# A nanobody against a DUF4325 domain from Methylacidimicrobium

The target is a DUF4325 domain-containing protein from Methylacidimicrobium, and the sequence used here may cover only one domain of it.

Target sequence: MTHEFFMKELFGCFLADGDQANAFRFNEVEAKTSLGSLIVFDFEGVTNMTESFSNALFGNLAEDHPFDLIDRVRFKNCSPLIRGFLVSAVSHGIERGKRLARSE

The binder is a 126-residue nanobody that starts as: QVQLVESGGGLVQAGGSLRLSCAVSGRTSSLINMGWFRQAPGKEREFVAGIYLDVRKTYVADSAKGRFTISRDNAKNSVYLQMDSLKPEDTALYYCAARGGDGTLFAISPSDYDYWGQGTQVTVSS

Predicted starting complex, target first:
Amino acid sequence: MTHEFFMKELFGCFLADGDQANAFRFNEVEAKTSLGSLIVFDFEGVTNMTESFSNALFGNLAEDHPFDLIDRVRFKNCSPLIRGFLVSAVSHGIERGKRLARSE
Amino acid sequence: QVQLVESGGGLVQAGGSLRLSCAVSGRTSSLINMGWFRQAPGKEREFVAGIYLDVRKTYVADSAKGRFTISRDNAKNSVYLQMDSLKPEDTALYYCAARGGDGTLFAISPSDYDYWGQGTQVTVSS
Repeated sequence: MTHEFFMKELFGCFLADGDQANAFRFNEVEAKTSLGSLIVFDFEGVTNMTESFSNALFGNLAEDHPFDLIDRVRFKNCSPLIRGFLVSAVSHGIERGKRLARSE
Repeated sequence: QVQLVESGGGLVQAGGSLRLSCAVSGRTSSLINMGWFRQAPGKEREFVAGIYLDVRKTYVADSAKGRFTISRDNAKNSVYLQMDSLKPEDTALYYCAARGGDGTLFAISPSDYDYWGQGTQVTVSS
């Protein structure tokens, strides 16, 4: 099953609130990927995002569930600015998860 | 509408280096990612390294980390794979691939890529 999240409709054109992002990640995104759902994040109309938001949602998803992100998460309609935030947050999240696994 | 031509393959001794090149032509402005894959005889095509063209972020497979580097030259419209500390197990046919449009953030599956080159052979002797 595929769930599309229209990020502008959910959070407005400036994705800034890391606490909202964290709650959404836990309550909506991870809840659906744990059931095997495909997730699509649509950024149409989104003009900017903070590191707080991008790390809370996408960084932490990548840290805790890197294979779900690779297999089940897709991104649409990203501006270069939005893509830069996503790539940075996900890259750092994957690295944090790898470092944690190696030290355990 | 996009064509990819690999070059730079050859025979090299273990511990040596090679630089692969991928010349990109056609409607390249729509491309989001490029990557390198390899296929050894009897094995499936596997991801080696990838790059986001607009933000210049790179990512590499664990087997290549610390040894291989992907880079881009905007002036020559080319993508490179610098391969250092080569091992016999790196022997394979190396493919350049490109993706246009949205999708996975780090495209590491062959199915994530729309355009493929013909491949260039790398043979690492012991």

The site on the target combines a strand, Val73 to Lys76, the loop residue Asn77, and a helical surface that includes Pro80, Arg83, Gly84, Leu86, Val87 and Val90. Numbering is sequential along each chain and follows no antibody scheme.

All structures and binding changes described here are computational predictions, with no measurement behind them. Each mutant is built from, and compared with, the best design so far, called the parent.

## Aspartates of CDR2 and CDR3

D54N replaces binder Asp54, which lies against target Arg83 and forms a salt bridge with it. Per the model, the substitution probably impairs recognition of the target, and it is dropped. The mutant cannot be placed on the target with confidence. Asparagine is close to aspartate in size and shape, so the missing negative charge is the likely cause.

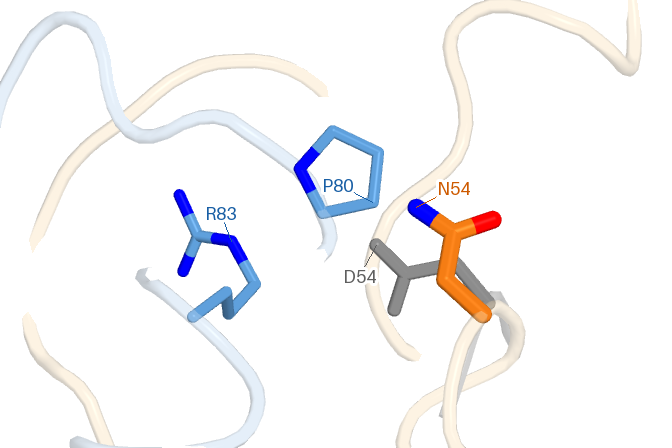
D54N beside target Pro80 and Arg83, with the old side chain in gray, the new one in orange and target residues in blue. Here and below, any dashes link polar atoms that lie close in one sampled model; a bond that most other predictions lack is treated as absent in the text.

D54A cuts the same partner of Arg83 back to a methyl group. Against the parent, the mutant is predicted to be a poorer binder, so Asp54 stays. Again no reliable bound arrangement emerges. Two different neutral residues give the same result, which suggests that the salt bridge helps position CDR2.

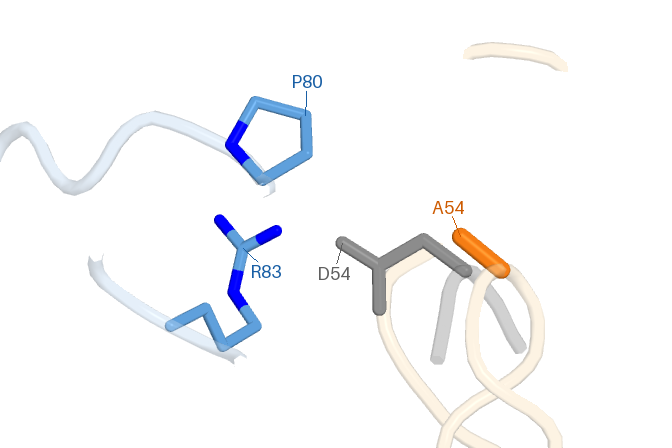
D54A, laid onto the parent's pose, with target Pro80 and Arg83.

D102G removes the side chain of binder Asp102 in CDR3, a residue that rests on target Phe75 and Lys76 and hydrogen-bonds to the backbone of Asn77. The predicted effect on binding is unfavorable, and the parent stands. The mutant's placement is too uncertain to assign contacts. Glycine offers no side-chain hydrogen bond and may also loosen the loop.

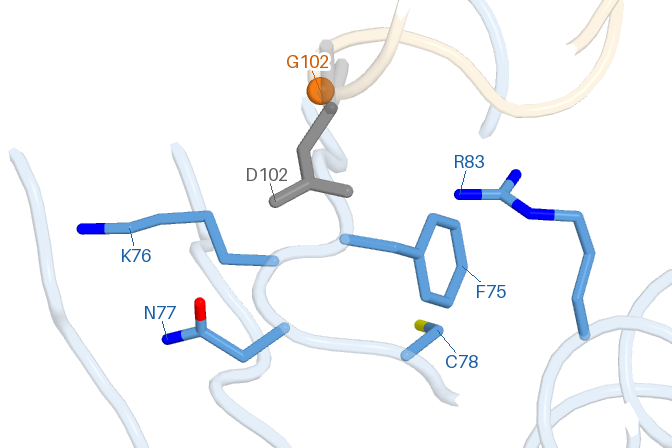
D102G with target Phe75, Lys76, Asn77, Cys78 and Arg83.

## The helix around target Arg83

Y52W enlarges the aromatic ring at binder position 52, where tyrosine contacts target Arg83 and Val87. Per the model, this probably enhances recognition, and the mutant becomes the parent.

Trp52 touches Val87 but not Arg83, which now meets binder Val55. Binder Asp62 loses its salt bridge to target Lys98, and binder Phe106 loses contact with Val87. The broader indole may seat CDR2 better on the helix, although these mixed changes give no clear explanation.

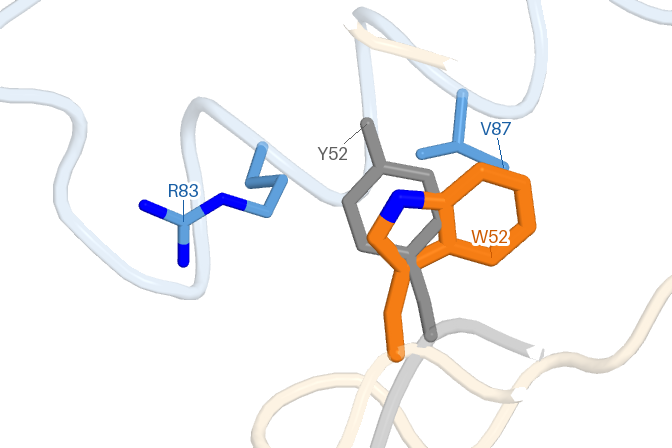
Y52W with target Arg83 and Val87.

I32V takes one carbon from binder Ile32, a CDR1 residue that leans on target Arg83. Binding is predicted to be about unchanged, and the parent keeps isoleucine.

Val32 still reaches Arg83. Binder Asp54 loses its packing against Pro80 and Arg83, Val55 loses its own against Arg83, and binder Arg99 brings a like charge near that arginine. The smaller branched side chain appears sufficient despite these shifts.

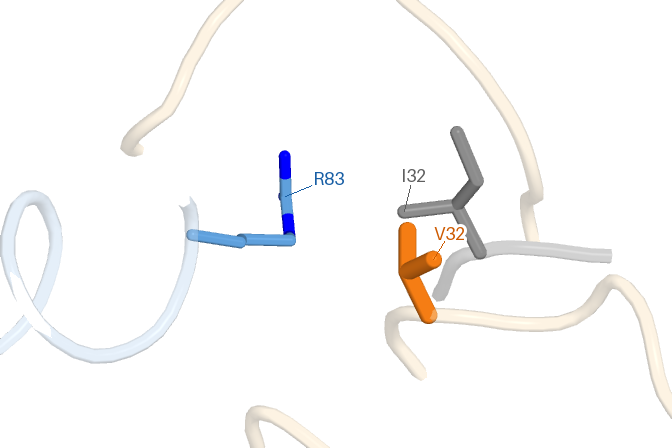
I32V with target Arg83.

V55I adds one carbon to binder Val55, which touches target Arg83 and Gly84. The computed effect on binding is strongly favorable, and Ile55 joins Trp52 in the parent.

Ile55 keeps both contacts and extends to Pro80 and Val87, while binder Trp52 now meets Arg83. A glycine leaves a shallow hollow on a helix surface, and the longer nonpolar side chain plausibly covers the one at Gly84 more completely.

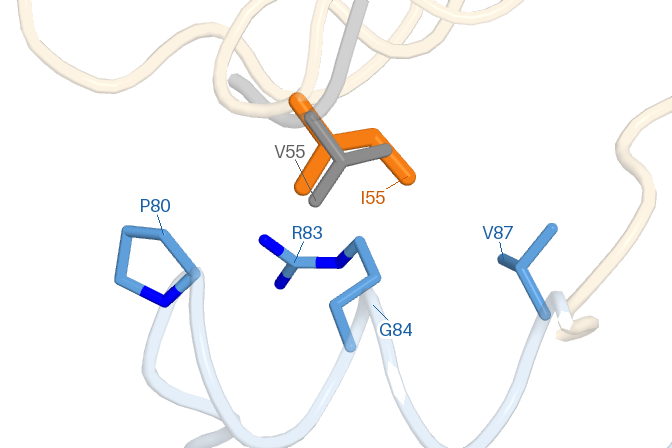
V55I with target Pro80, Arg83, Gly84 and Val87.

## CDR3, the strand and the hydrophobic pocket

L105F puts an aromatic ring in place of binder Leu105, which sits among target Phe75, Leu86, Val87 and Val90. Per the model, recognition is probably greatly impaired, and leucine is retained.

Phe105 gives up Val87 and reaches target Phe58, Leu69 and Val73. Other contacts appear, including binder Trp52 with Phe75, but binder Ile55 loses Pro80 and Arg83. The ring may fit only by shifting the nanobody away from its CDR2 packing, so touching more of the target need not mean fitting it better.

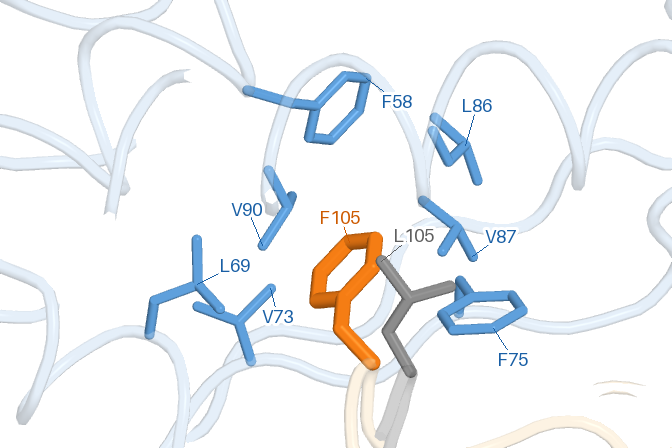
L105F with target Phe58, Leu69, Val73, Phe75, Leu86, Val87 and Val90.

G103I adds a branched side chain at binder Gly103, whose backbone hydrogen-bonds to the backbone of target Phe75. Against the parent, the mutant is predicted to bind far more poorly, and it is set aside.

Ile103 keeps that bond and touches Arg74, but neighboring binder Asp102 loses its hold on Lys76 and Asn77. Making room for isoleucine probably distorts the loop.

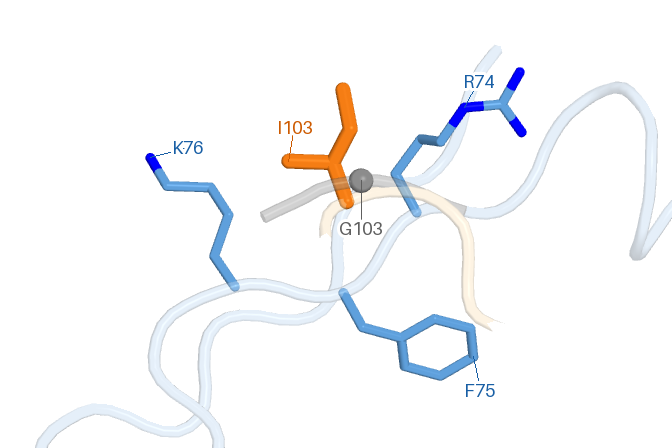
G103I with target Arg74, Phe75 and Lys76.

L105Y places a phenol where binder Leu105 meets target Phe75, Leu86, Val87 and Val90. The model's call on binding is strongly unfavorable, leaving the parent as it is. No dependable complex is obtained. Tyrosine shares the rigid bulk of phenylalanine and adds a hydroxyl that is probably costly to bury among nonpolar residues.

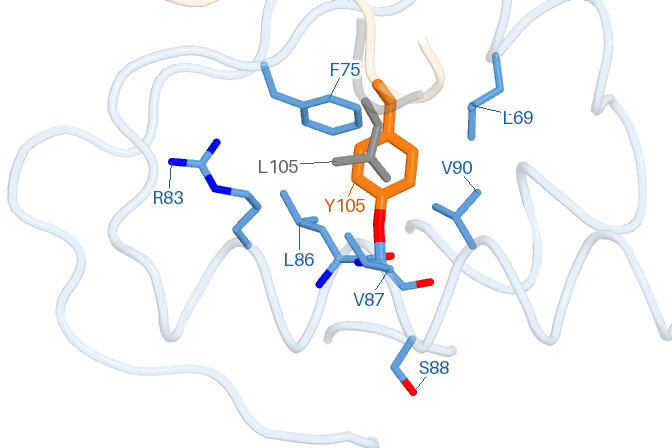
L105Y with nearby target residues, including Phe75, Leu86, Val87 and Val90.

R99Q removes the positive charge of binder Arg99, a CDR3 residue with no persistent target contact. Per the model, the substitution probably weakens recognition greatly, and it is not kept.

Gln99 makes no lasting contact either, yet binder Trp52 loses Arg83, and Ile55 loses Pro80 and Arg83. The effect seems indirect: Arg99 may support the arrangement of the binding loops.

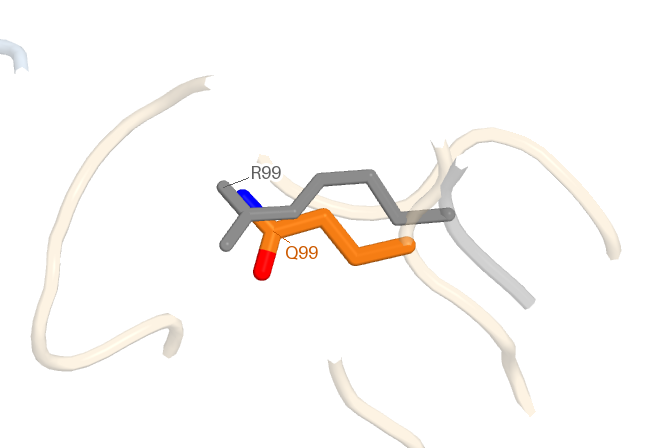
R99Q, with no target residue close enough to be drawn.

T104S removes a methyl group from binder Thr104, which lies against target Arg74. The mutant is expected to bind about as well as the parent, which keeps threonine. Ser104 preserves the Arg74 contact and the others are unchanged, so the methyl group seems to contribute little.

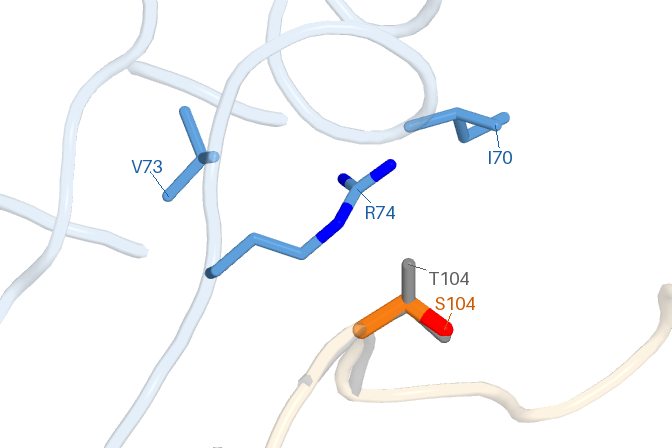
T104S with target Ile70, Val73 and Arg74.

G103D introduces a carboxylate at binder Gly103, the backbone partner of target Phe75. The predicted effect on binding is strongly unfavorable, and glycine stays.

The backbone bond survives, but Asp103 forms no salt bridge with nearby target Arg74. Binder Thr104 loses Arg74, and Trp52 loses Arg83. Even with a complementary charge, a side chain here appears to disturb the fit.

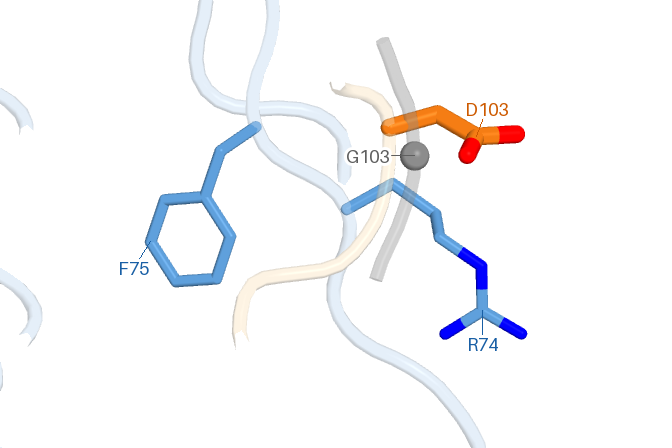
G103D with target Arg74 and Phe75.

G103H places an imidazole ring at the same backbone link to Phe75. Per the model, recognition probably falls sharply, and the mutant is dropped. His103 only grazes target Arg74 and Phe75, the backbone bond is gone, and binder Trp52 loses Arg83. The ring may keep the loop from lying close to the strand.

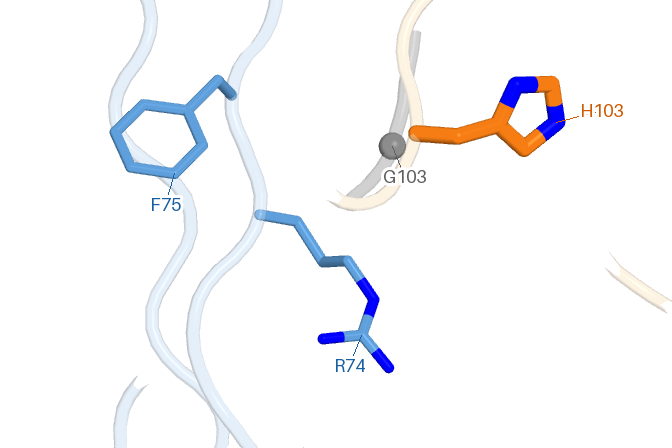
G103H with target Arg74 and Phe75.

## CDR1 and the loops facing strand and helix

N33I exchanges polar for nonpolar at binder Asn33, a CDR1 residue that makes no consistent contact with the target. Against the parent, the mutant is predicted to be a far better binder. Ile33 is carried forward with Trp52 and Ile55.

Ile33 has no consistent target contact either, and the other contacts are unchanged, so they do not explain the gain. Better packing within the nanobody, steadying its loops, is one possibility.

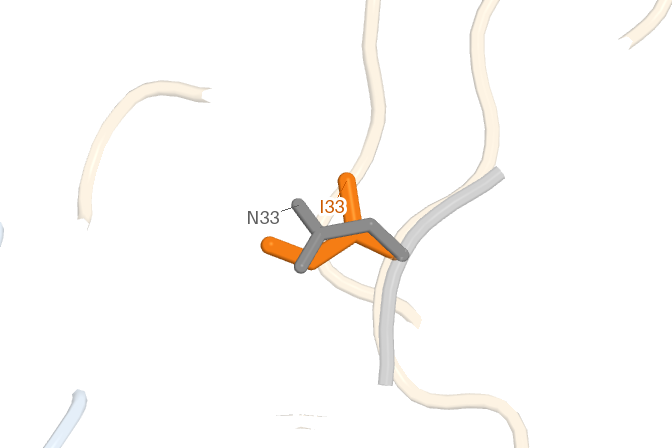
N33I, with no target residue near enough to be shown.

G103M gives binder Gly103, still paired with the backbone of target Phe75, a flexible, unbranched side chain. The computed call on binding is strongly unfavorable, and the parent is unchanged.

Met103 holds the backbone bond, but binder Leu105 loses Val87. Branched, acidic, aromatic and flexible replacements all fare badly here, suggesting that the loop needs either the small size of glycine or its backbone freedom.

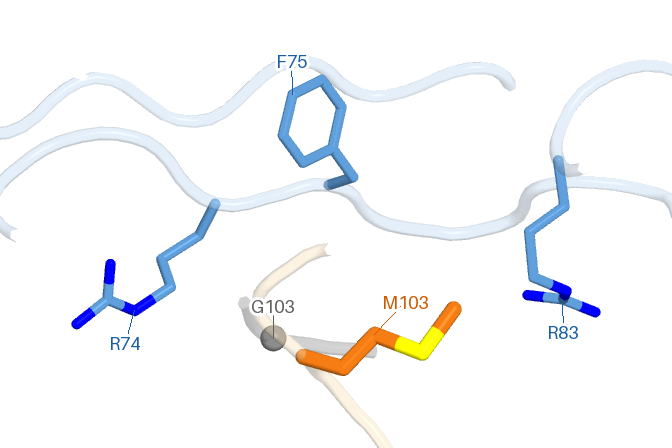
G103M with target Arg74, Phe75 and Arg83.

I55Q puts a polar amide at binder Ile55, which covers target Pro80, Arg83, Gly84 and Val87. Per the model, recognition probably remains about the same, and Ile55 is kept.

Gln55 lies against Arg83 and hydrogen-bonds to the backbone of Pro80. It lacks the contacts with Gly84 and Val87, and binder Trp52 loses Arg83. The new hydrogen bond plausibly offsets the lost packing.

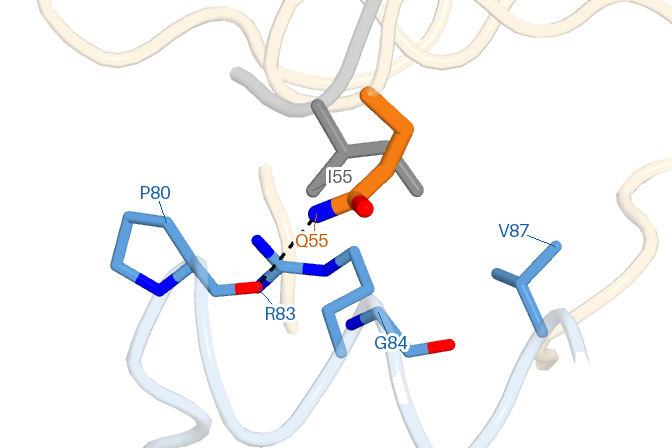
I55Q with target Pro80, Arg83, Gly84 and Val87.

I32S replaces binder Ile32, in contact with target Arg83, with a small polar residue. The mutant is predicted to bind much more poorly than the parent and is discarded. Ser32 makes no sustained contact with the target. Since valine is tolerated in an earlier parent, this position probably needs enough nonpolar bulk to reach the arginine side chain.

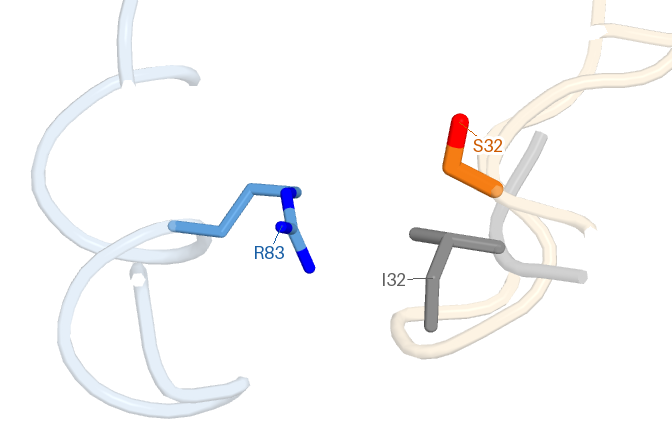
I32S with target Arg83.

D102L puts a hydrocarbon side chain at binder Asp102, which in this parent touches target Lys76 and hydrogen-bonds to the backbone of Asn77. The modelled effect on binding is strongly unfavorable, and aspartate remains.

Leu102 still touches Lys76, but the hydrogen bond disappears and binder Ile55 loses Gly84. Together with D102G, this points to the polar interaction as the likely value of Asp102.

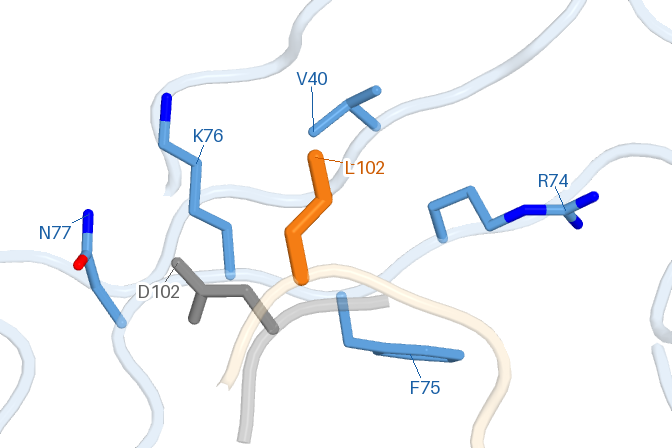
D102L with target Val40, Arg74, Phe75, Lys76 and Asn77.

L105Y is now made in the parent carrying Ile33, where binder Leu105 still contacts target Phe75, Leu86, Val87 and Val90. Per the model, recognition is probably severely impaired, and leucine stays. As before, the mutant has no trustworthy placement. The change in CDR1 does not appear to make the pocket any more accommodating to tyrosine.

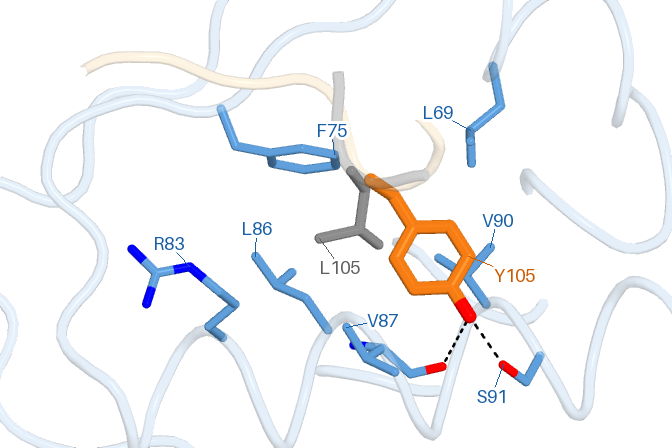
L105Y with target Leu69, Phe75, Arg83, Leu86, Val87, Val90 and Ser91.

## The whole interface

The best design overall carries N33I, Y52W and V55I. It is predicted to bind far better than the starting nanobody, and its interface is modelled with confidence.

Final sequence: QVQLVESGGGLVQAGGSLRLSCAVSGRTSSLIIMGWFRQAPGKEREFVAGIWLDIRKTYVADSAKGRFTISRDNAKNSVYLQMDSLKPEDTALYYCAARGGDGTLFAISPSDYDYWGQGTQVTVSS

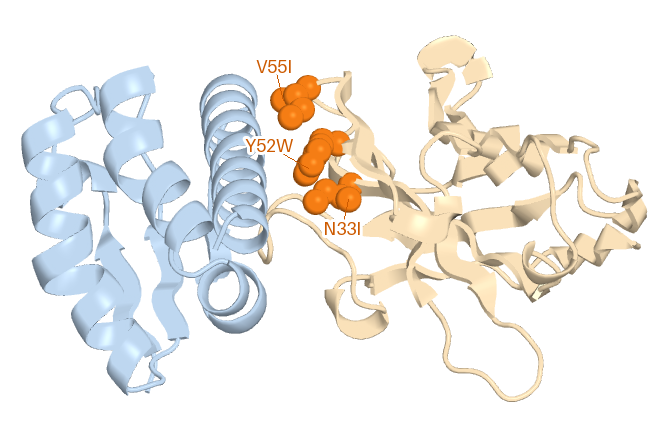
The final complex, with the target in pale blue, the binder in pale orange and the side chains that differ from the start as orange spheres.

On the helix, the predictions favor surrounding target Arg83 with nonpolar packing and a negative charge. Binder Asp54 supplies the salt bridge, isoleucine or valine suits position 32, and tryptophan is preferred to tyrosine at 52. At binder position 55, isoleucine spans target Pro80 to Val87 and does much better than valine, while glutamine does about as well as isoleucine.

Along the strand, they favor binder Asp102 bonded to the backbone of target Asn77, Gly103 paired with the backbone of Phe75, and threonine or serine at 104 against Arg74. Binder Leu105 suits the pocket formed by target Phe75, Leu86, Val87 and Val90. Binder Phe106 also touches Val90, though alternatives there are untested. Outside the direct contacts, the predictions prefer binder Ile33 to asparagine and Arg99 to glutamine.

The changes to avoid in the binder, by the same predictions, are neutralizing Asp54 or Asp102, shrinking position 32 to serine, adding a side chain at 103, and placing an aromatic ring at 105.